The surface this binder covers on its target, an HD domain-containing protein from Desulfovibrio, is mostly helical. Aromatic and small nonpolar side chains lie among charged and polar ones, and a neighboring loop adds tryptophans. All structures and binding outcomes here are computed predictions, and none has been measured.

The target's sequence is: MQGIVPDDEACTRLWDKYEMLDNIRAHSKVVANVATRLAKRAKSLGFCVNVEAVRASALLHDLAKTHCLCHGGSHAELGASWVVQETGNYELARGVFHHVYWPWKLPADDAARMCSLPFFILYADKRAKHDSFVTLESRFEDLIDRYGKTEEHRKSIRASYLQAKAIEDALSKHLGVGLAHTIPA

The starting minibinder, 90 residues long, is: RRRFFVFFFGRRVSYRVLRRLRRFVKRMAKKNPDNDELQYAFKTTDDLLSASSASSWNFSSLFFVRFIIALFFPDDFDLDDLFDDDFDDD

Predicted starting complex, target first:
Amino acid sequence: MQGIVPDDEACTRLWDKYEMLDNIRAHSKVVANVATRLAKRAKSLGFCVNVEAVRASALLHDLAKTHCLCHGGSHAELGASWVVQETGNYELARGVFHHVYWPWKLPADDAARMCSLPFFILYADKRAKHDSFVTLESRFEDLIDRYGKTEEHRKSIRASYLQAKAIEDALSKHLGVGLAHTIPA
Amino acid sequence: RRRFFVFFFGRRVSYRVLRRLRRFVKRMAKKNPDNDELQYAFKTTDDLLSASSASSWNFSSLFFVRFIIALFFPDDFDLDDLFDDDFDDD
Repeated sequence: MQGIVPDDEACTRLWDKYEMLDNIRAHSKVVANVATRLAKRAKSLGFCVNVEAVRASALLHDLAKTHCLCHGGSHAELGASWVVQETGNYELARGVFHHVYWPWKLPADDAARMCSLPFFILYADKRAKHDSFVTLESRFEDLIDRYGKTEEHRKSIRASYLQAKAIEDALSKHLGVGLAHTIPA
Repeated sequence: RRRFFVFFFGRRVSYRVLRRLRRFVKRMAKKNPDNDELQYAFKTTDDLLSASSASSWNFSSLFFVRFIIALFFPDDFDLDDLFDDDFDDD
């Protein structure tokens, strides 16, 4: 049932097809680089990780962002459906679908579940502000400034920050790297 | 019984299709009590069935159910048959 895993050139063609804005493309490259480095570290430690799938899912995580900025809707959900349509690959779509927020309890103590595609992409997305690699704290401050107009939005953003922090702690433990201070080469 | 349906990836999704999906997902969720995505897929099928009209059947919910089945049970069923309104599952 596995679909294809597009390489960088194929992902760029999809970006062109769905008219992704240049700033979103630049952001997606940063997210993909961070996620790729996490996936490579996990694989080197013996976790069952498809590095190419992690990279592709990260490159495509905002595929629907340009459309949804103009027309509304959830770019995570629509983007996941477009990834299935274009690639047949539900593992990539899972990363796109859940990249904004994981709505269930984190499997923080289960190394194999934490060191997997959806959490690499979710975490990497929170370490990228526009086209820059940043701390979770800087990213959270930016999200509050841009989207924190109501108490509801601020509470949601804070919940997302706490979740990203919990993911960082769990991944740091399982990967043996203080991710708040460095991303593995 | 209601005659509502929506089109989803070129297929007709009716109450009959949703009941079949709920039976399948319920059985799988029962066998996998610690899989939160599968538990939520079952809840999603249940919510769709309790909706008063098909206009409440959003693409996101149907996509999630299909996506979870494909992700965790890629070889168990032909997904095209599971979503086929004309499929005889007797």

At the start, the binder's third helix lies across target residues from E77 to F97, while its second helix reaches the target's R94, H98, W102 and W104. Every substitution is made in the binder, and each mutant is built from and compared with the incumbent, the best design so far.

Does F5Y, at a loop phenylalanine with no steady target contact, render the binder less effective in its predicted binding?

No, it is predicted to be more effective, and F5Y is carried forward. The tyrosine adds a hydroxyl but makes no steady target contact either, so the contacts do not explain the gain.

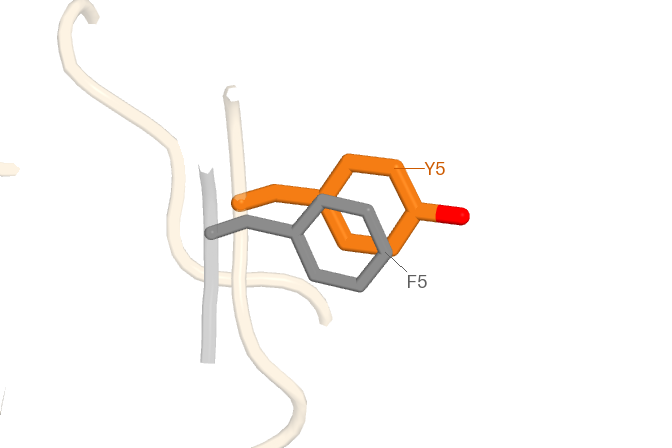
F5Y, with no target residue near enough to draw; close-ups show the old side chain in gray, the new one in orange and target residues in blue. Only one of the repeated predictions is pictured each time, with dashes for its possible hydrogen bonds; the discussion ignores those that don't recur across predictions.

Consider D36T, at a second-helix aspartate resting on the target's W104, together with F63L, at a third-helix phenylalanine covering the target's A80, S81, V84 and F97. Does the pair raise, lower or preserve predicted binding?

It lowers predicted binding greatly, and the incumbent stays. The mutant cannot be placed reliably on the target, so its contacts are unknown. Leucine may be too small to replace a broad ring on this largely nonpolar patch, but the change beside W104 could also be responsible.

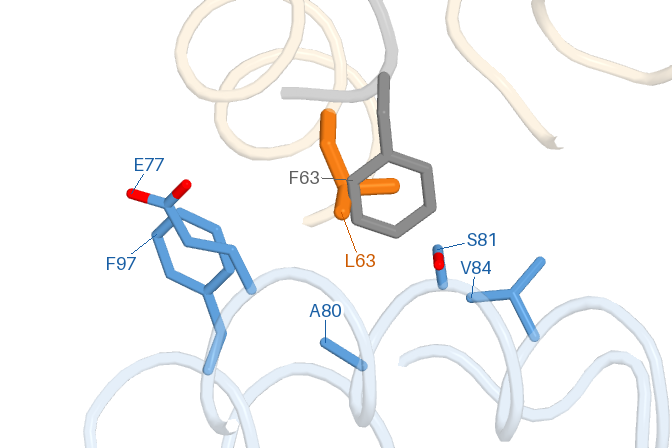
F63L with the target's E77, A80, S81, V84 and F97.

In the third helix, R66 only grazes the target's Y90, while F67 lies against its Y90, A93, R94 and F97. Is the mutant with R66V and F67M predicted to improve on the incumbent?

Yes, it is a large predicted improvement, and both substitutions are kept. V66 settles against the target's Y90, M67 meets the same residues as the phenylalanine, and the binder's L71 gains contact with the target's E91. Valine plausibly offers the tyrosine ring a better nonpolar partner than a long, charged arginine, and flexible methionine may fit where a rigid ring is awkward. This mutant does not separate their contributions.

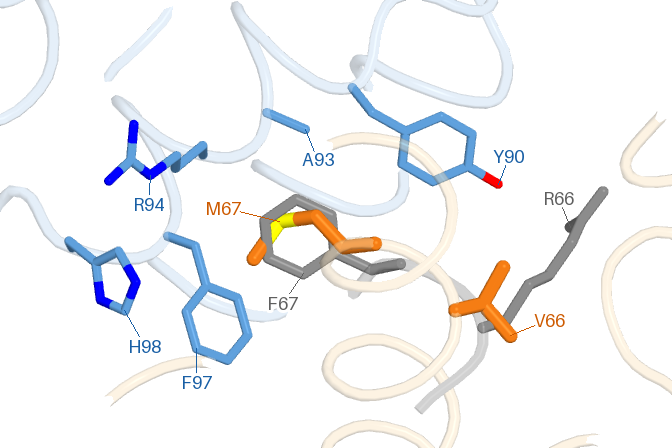
R66V and F67M with the target's Y90, A93, R94, F97 and H98.

Following R3V, at a loop arginine with no lasting target contact, and M67F, at the methionine lodged against the target's Y90, A93, R94 and F97, how does the binder compare with the incumbent?

It is predicted to bind far worse, and neither substitution is kept. The restored phenylalanine touches the same target residues, V3 makes no steady contact, and the binder's F9 loses its contact with the target's Q85. Since position 3 is outside the interface, the likelier cause is a poorer fit at 67. That suggests methionine contributes to the previous gain, although an effect of R3V cannot be excluded.

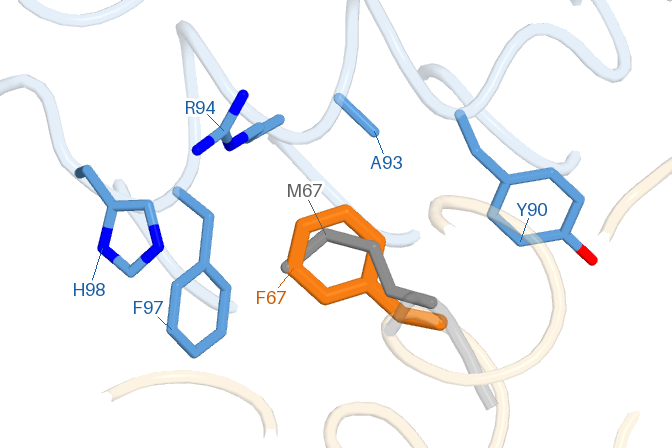
M67F with the target's Y90, A93, R94, F97 and H98.

Is A70W, at a third-helix alanine sitting against the target's Y90, harmful or helpful to the modelled complex?

It is predicted to be harmful, so alanine stays. Tryptophan still meets Y90 and also reaches the target's M1, but touching more of the target brings no benefit. The large ring probably crowds a spot where a methyl group lets the helix lie close.

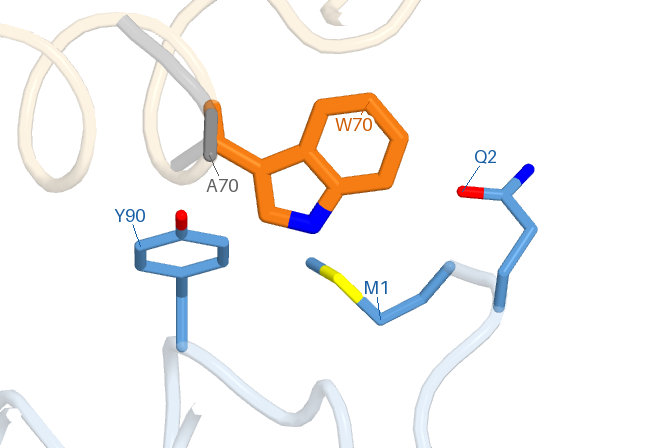
A70W with the target's M1, Q2 and Y90.

The third-helix S60 hydrogen-bonds to the target's E77, and M67 nestles among its Y90, A93, R94 and F97. Do S60D and M67Y render the binder less effective?

Yes, predicted binding is far poorer, and the incumbent stands. No trustworthy arrangement of the complex emerges, so any explanation rests on chemistry alone. Aspartate would put a negative charge beside the negative E77, while tyrosine would return a rigid ring to position 67, now with a hydroxyl to accommodate. Either or both could be to blame.

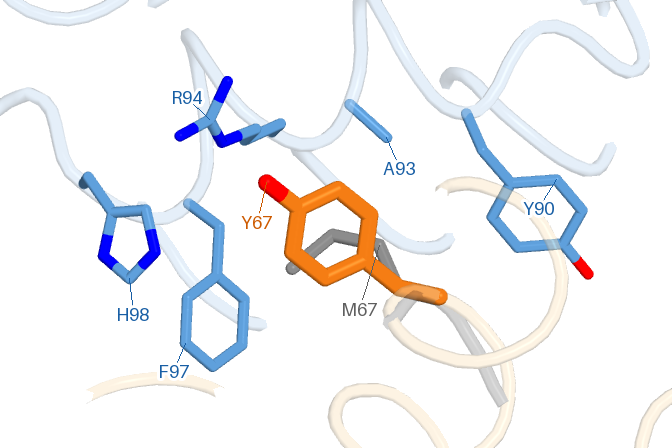
M67Y, with the mutant laid onto the earlier design's pose, beside the target's Y90, A93, R94, F97 and H98.

Consider D85E, at a loop aspartate that has no regular partner on the target. Does it raise, lower or preserve predicted binding?

It roughly preserves it, and the incumbent is unchanged. Glutamate carries the same charge on a slightly longer side chain and likewise finds no steady partner, which is consistent with a neutral result.

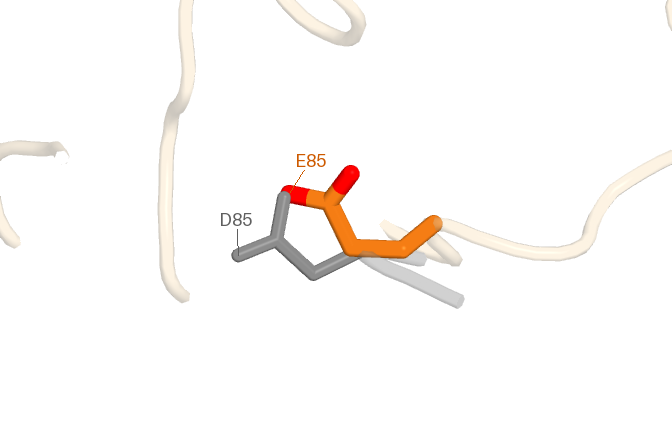
D85E, with no target residue close enough to be drawn.

On the third helix, F63 covers the target's A80, S81, V84, Y90 and F97, and F64 leans on its F97 and W104. Would you expect the mutant with F63H and F64N to improve on the incumbent?

No, it is predicted to be a large step backward and is discarded. Its position on the target is too uncertain for contacts to be read. Both substitutions put smaller, more polar side chains against a mostly hydrophobic surface, probably giving up much nonpolar burial. Both mutants that replace F63 fare very poorly, though neither changes it alone.

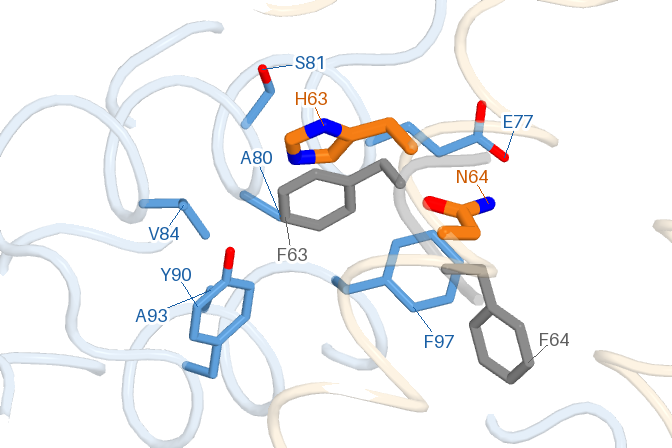
F63H and F64N with the target's E77, A80, S81, V84, Y90, A93 and F97.

Following S60N, at the serine hydrogen-bonded to the target's E77, and L71W, at a third-helix leucine lying against the target's Y90, E91 and R94, how does the binder compare with the incumbent?

It is predicted to bind comparably, and neither substitution is adopted. N60 only brushes E77, while W71 keeps E91 and R94 but gives up Y90. Unless the two changes offset each other, the serine's hydrogen bond appears dispensable and position 71 has room for bulk, perhaps because the target's long, charged side chains can move aside.

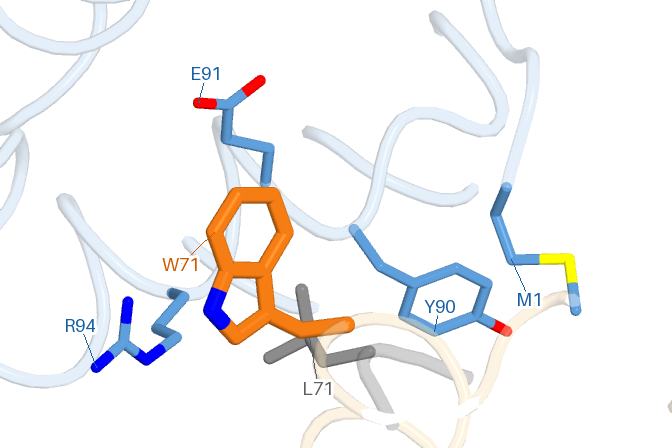
L71W with the target's M1, Y90, E91 and R94.

Is F59L, at a third-helix phenylalanine that touches the target's S81, harmful or helpful to the modelled complex?

Neither: the prediction is roughly neutral, and the incumbent keeps F59. Leucine has no steady contact with the target, so the ring's contact with a small polar serine probably contributes little.

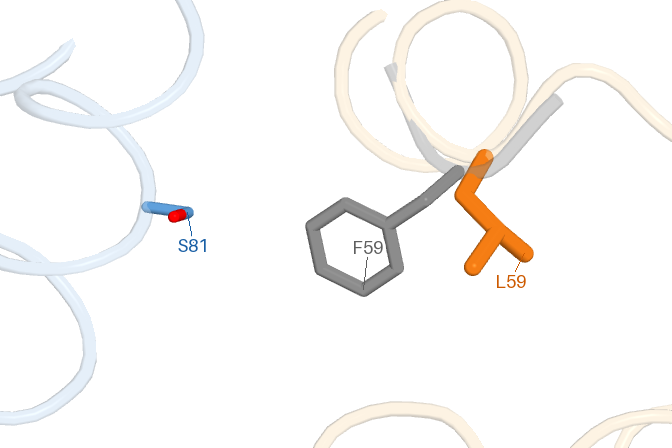
F59L with the target's S81.

The binder's L71 rests on the target's Y90, E91 and R94, while P74, in the loop after the third helix, makes no consistent target contact. Do L71V and P74S render the binder less effective?

No, it is predicted to bind more effectively, and this mutant becomes the incumbent. V71 retains Y90 and R94 but not E91, S74 lightly touches the target's M1, and the binder's D34 gains a backbone hydrogen bond to the target's R113. A shorter side chain at 71, or a loop freed of proline's constraint, may let the binder settle differently. Neither substitution can be credited alone.

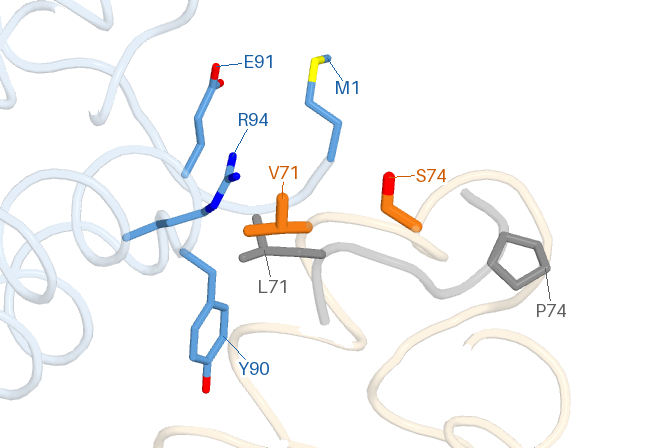
L71V and P74S with the target's M1, Y90, E91 and R94.

Consider F9N, at a loop phenylalanine that now lies over the target's S81, V84 and Q85. Does it raise, lower or preserve predicted binding?

It lowers it, so F9 stays. Asparagine makes only glancing contact with the target's V84 and Y90. A short polar amide probably cannot cover the surface around V84 as the ring does, which suggests that useful packing extends beyond the binder's helices.

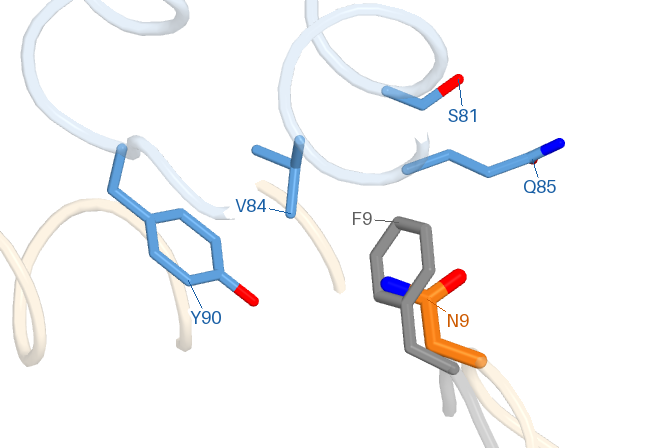
F9N with the target's S81, V84, Q85 and Y90.

The binder's A70 abuts the target's Y90, and F83, in the fourth helix, has no stable target contact. Is the mutant with A70G and F83L predicted to be an improvement on the incumbent?

No, it is a predicted step backward, and both substitutions are dropped. G70 scarcely reaches Y90, the binder's F63 also loses Y90, and L83 remains out of steady contact. Glycine removes the methyl group and tends to loosen helices, either of which could account for the loss, although F83L might affect the binder's own fold.

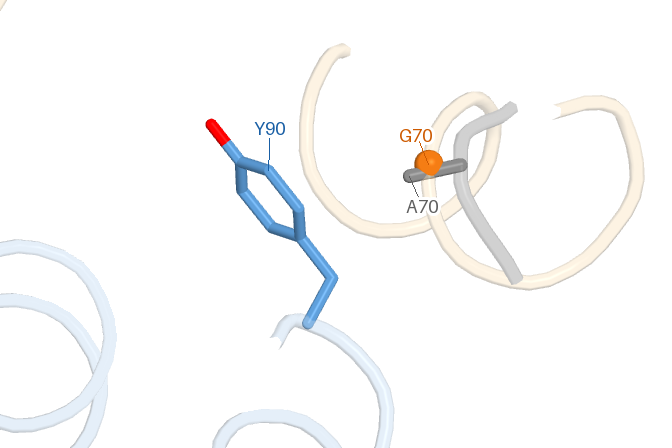
A70G, from the mutant that also carries F83L, with the target's Y90.

Following F8V, at a first-strand phenylalanine that skims the target's Y90, and A70G, at the alanine set against that same tyrosine, how does the binder compare with the incumbent?

It is predicted to bind worse, and the incumbent holds. V8 has no steady target contact, and the binder's E37 gains packing against the target's R94. Once again G70 hardly meets Y90, and the binder's F63 loses touch with it. The same losses with different companion substitutions point to glycine as the likely cause, without isolating it. Taken with A70W, this suggests that position 70 needs a side chain, but a small one.

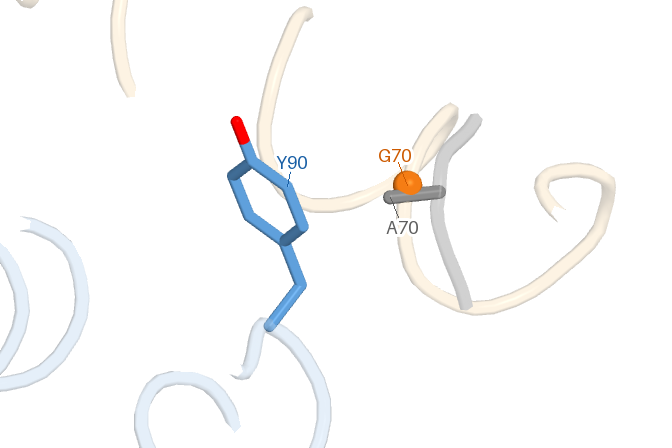
A70G, from the mutant that also carries F8V, with the target's Y90.

Are F72Y, at a third-helix phenylalanine just touching the target's R94, and F87Y, at a loop phenylalanine without steady target contact, together harmful or helpful to the modelled complex?

Neither: they are predicted to be about neutral and are not carried forward. Y72 still only grazes R94, and Y87 finds no steady partner. Elsewhere, the binder's N35 and E37 gain packing against the target's R113 and R94, respectively, with no clear benefit. The added hydroxyls are probably too peripheral to matter.

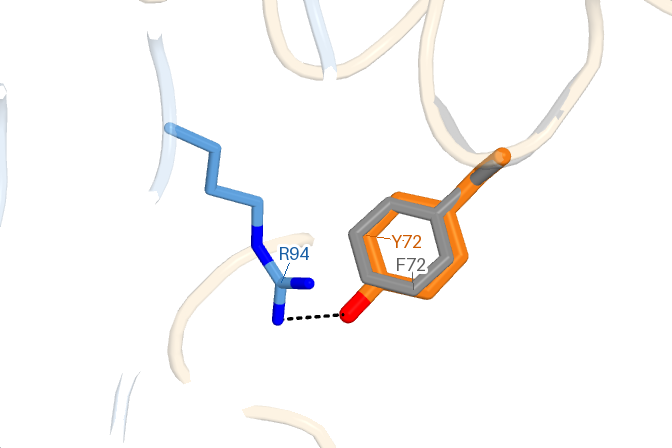
F72Y with the target's R94.

Which design comes out best overall?

It is the one carrying F5Y, R66V, F67M, L71V and P74S. It is predicted to bind far better than the starting design, and its interface is modelled with confidence.

Its sequence is: RRRFYVFFFGRRVSYRVLRRLRRFVKRMAKKNPDNDELQYAFKTTDDLLSASSASSWNFSSLFFVVMIIAVFFSDDFDLDDLFDDDFDDD

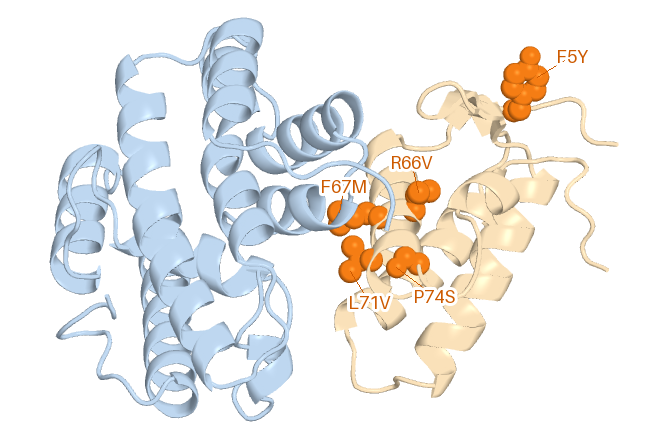
The whole final complex, with the target in pale blue, the binder in pale orange and the side chains that differ from the start as orange spheres.

What does this target want from a binder?

The predictions favor a hydrophobic helix face fitted closely to the target's V84, Y90, A93 and F97. On the binder, that means phenylalanines at 63 and 64, flexible methionine at 67, and compact valine and alanine at 66 and 70 against the target's Y90. They also favor phenylalanine at 9, over the target's S81, V84 and Q85, and valine at 71 combined with serine at 74. Most of these preferences are inferred from paired substitutions, with positions 9 and 70 also supported by single ones. Tyrosine at 5 is favored for reasons the contacts do not reveal.

Around this core, the binder's E37 forms a salt bridge with the target's R94 and a hydrogen bond with its H98, and lies against its W102 and W104. The binder's D36 and Y40 also cover W104, and its L79 meets the target's Y90. These contacts belong to the best design, but their individual worth is untested. Position 59 accepts leucine, and the hydrogen bond at 60 may be expendable.

The predictions argue against aromatic rings at 67, tryptophan or glycine at 70, and asparagine at 9. More tentatively, they disfavor smaller or polar replacements at 63 and 64, and a negative charge at 60 facing the target's E77.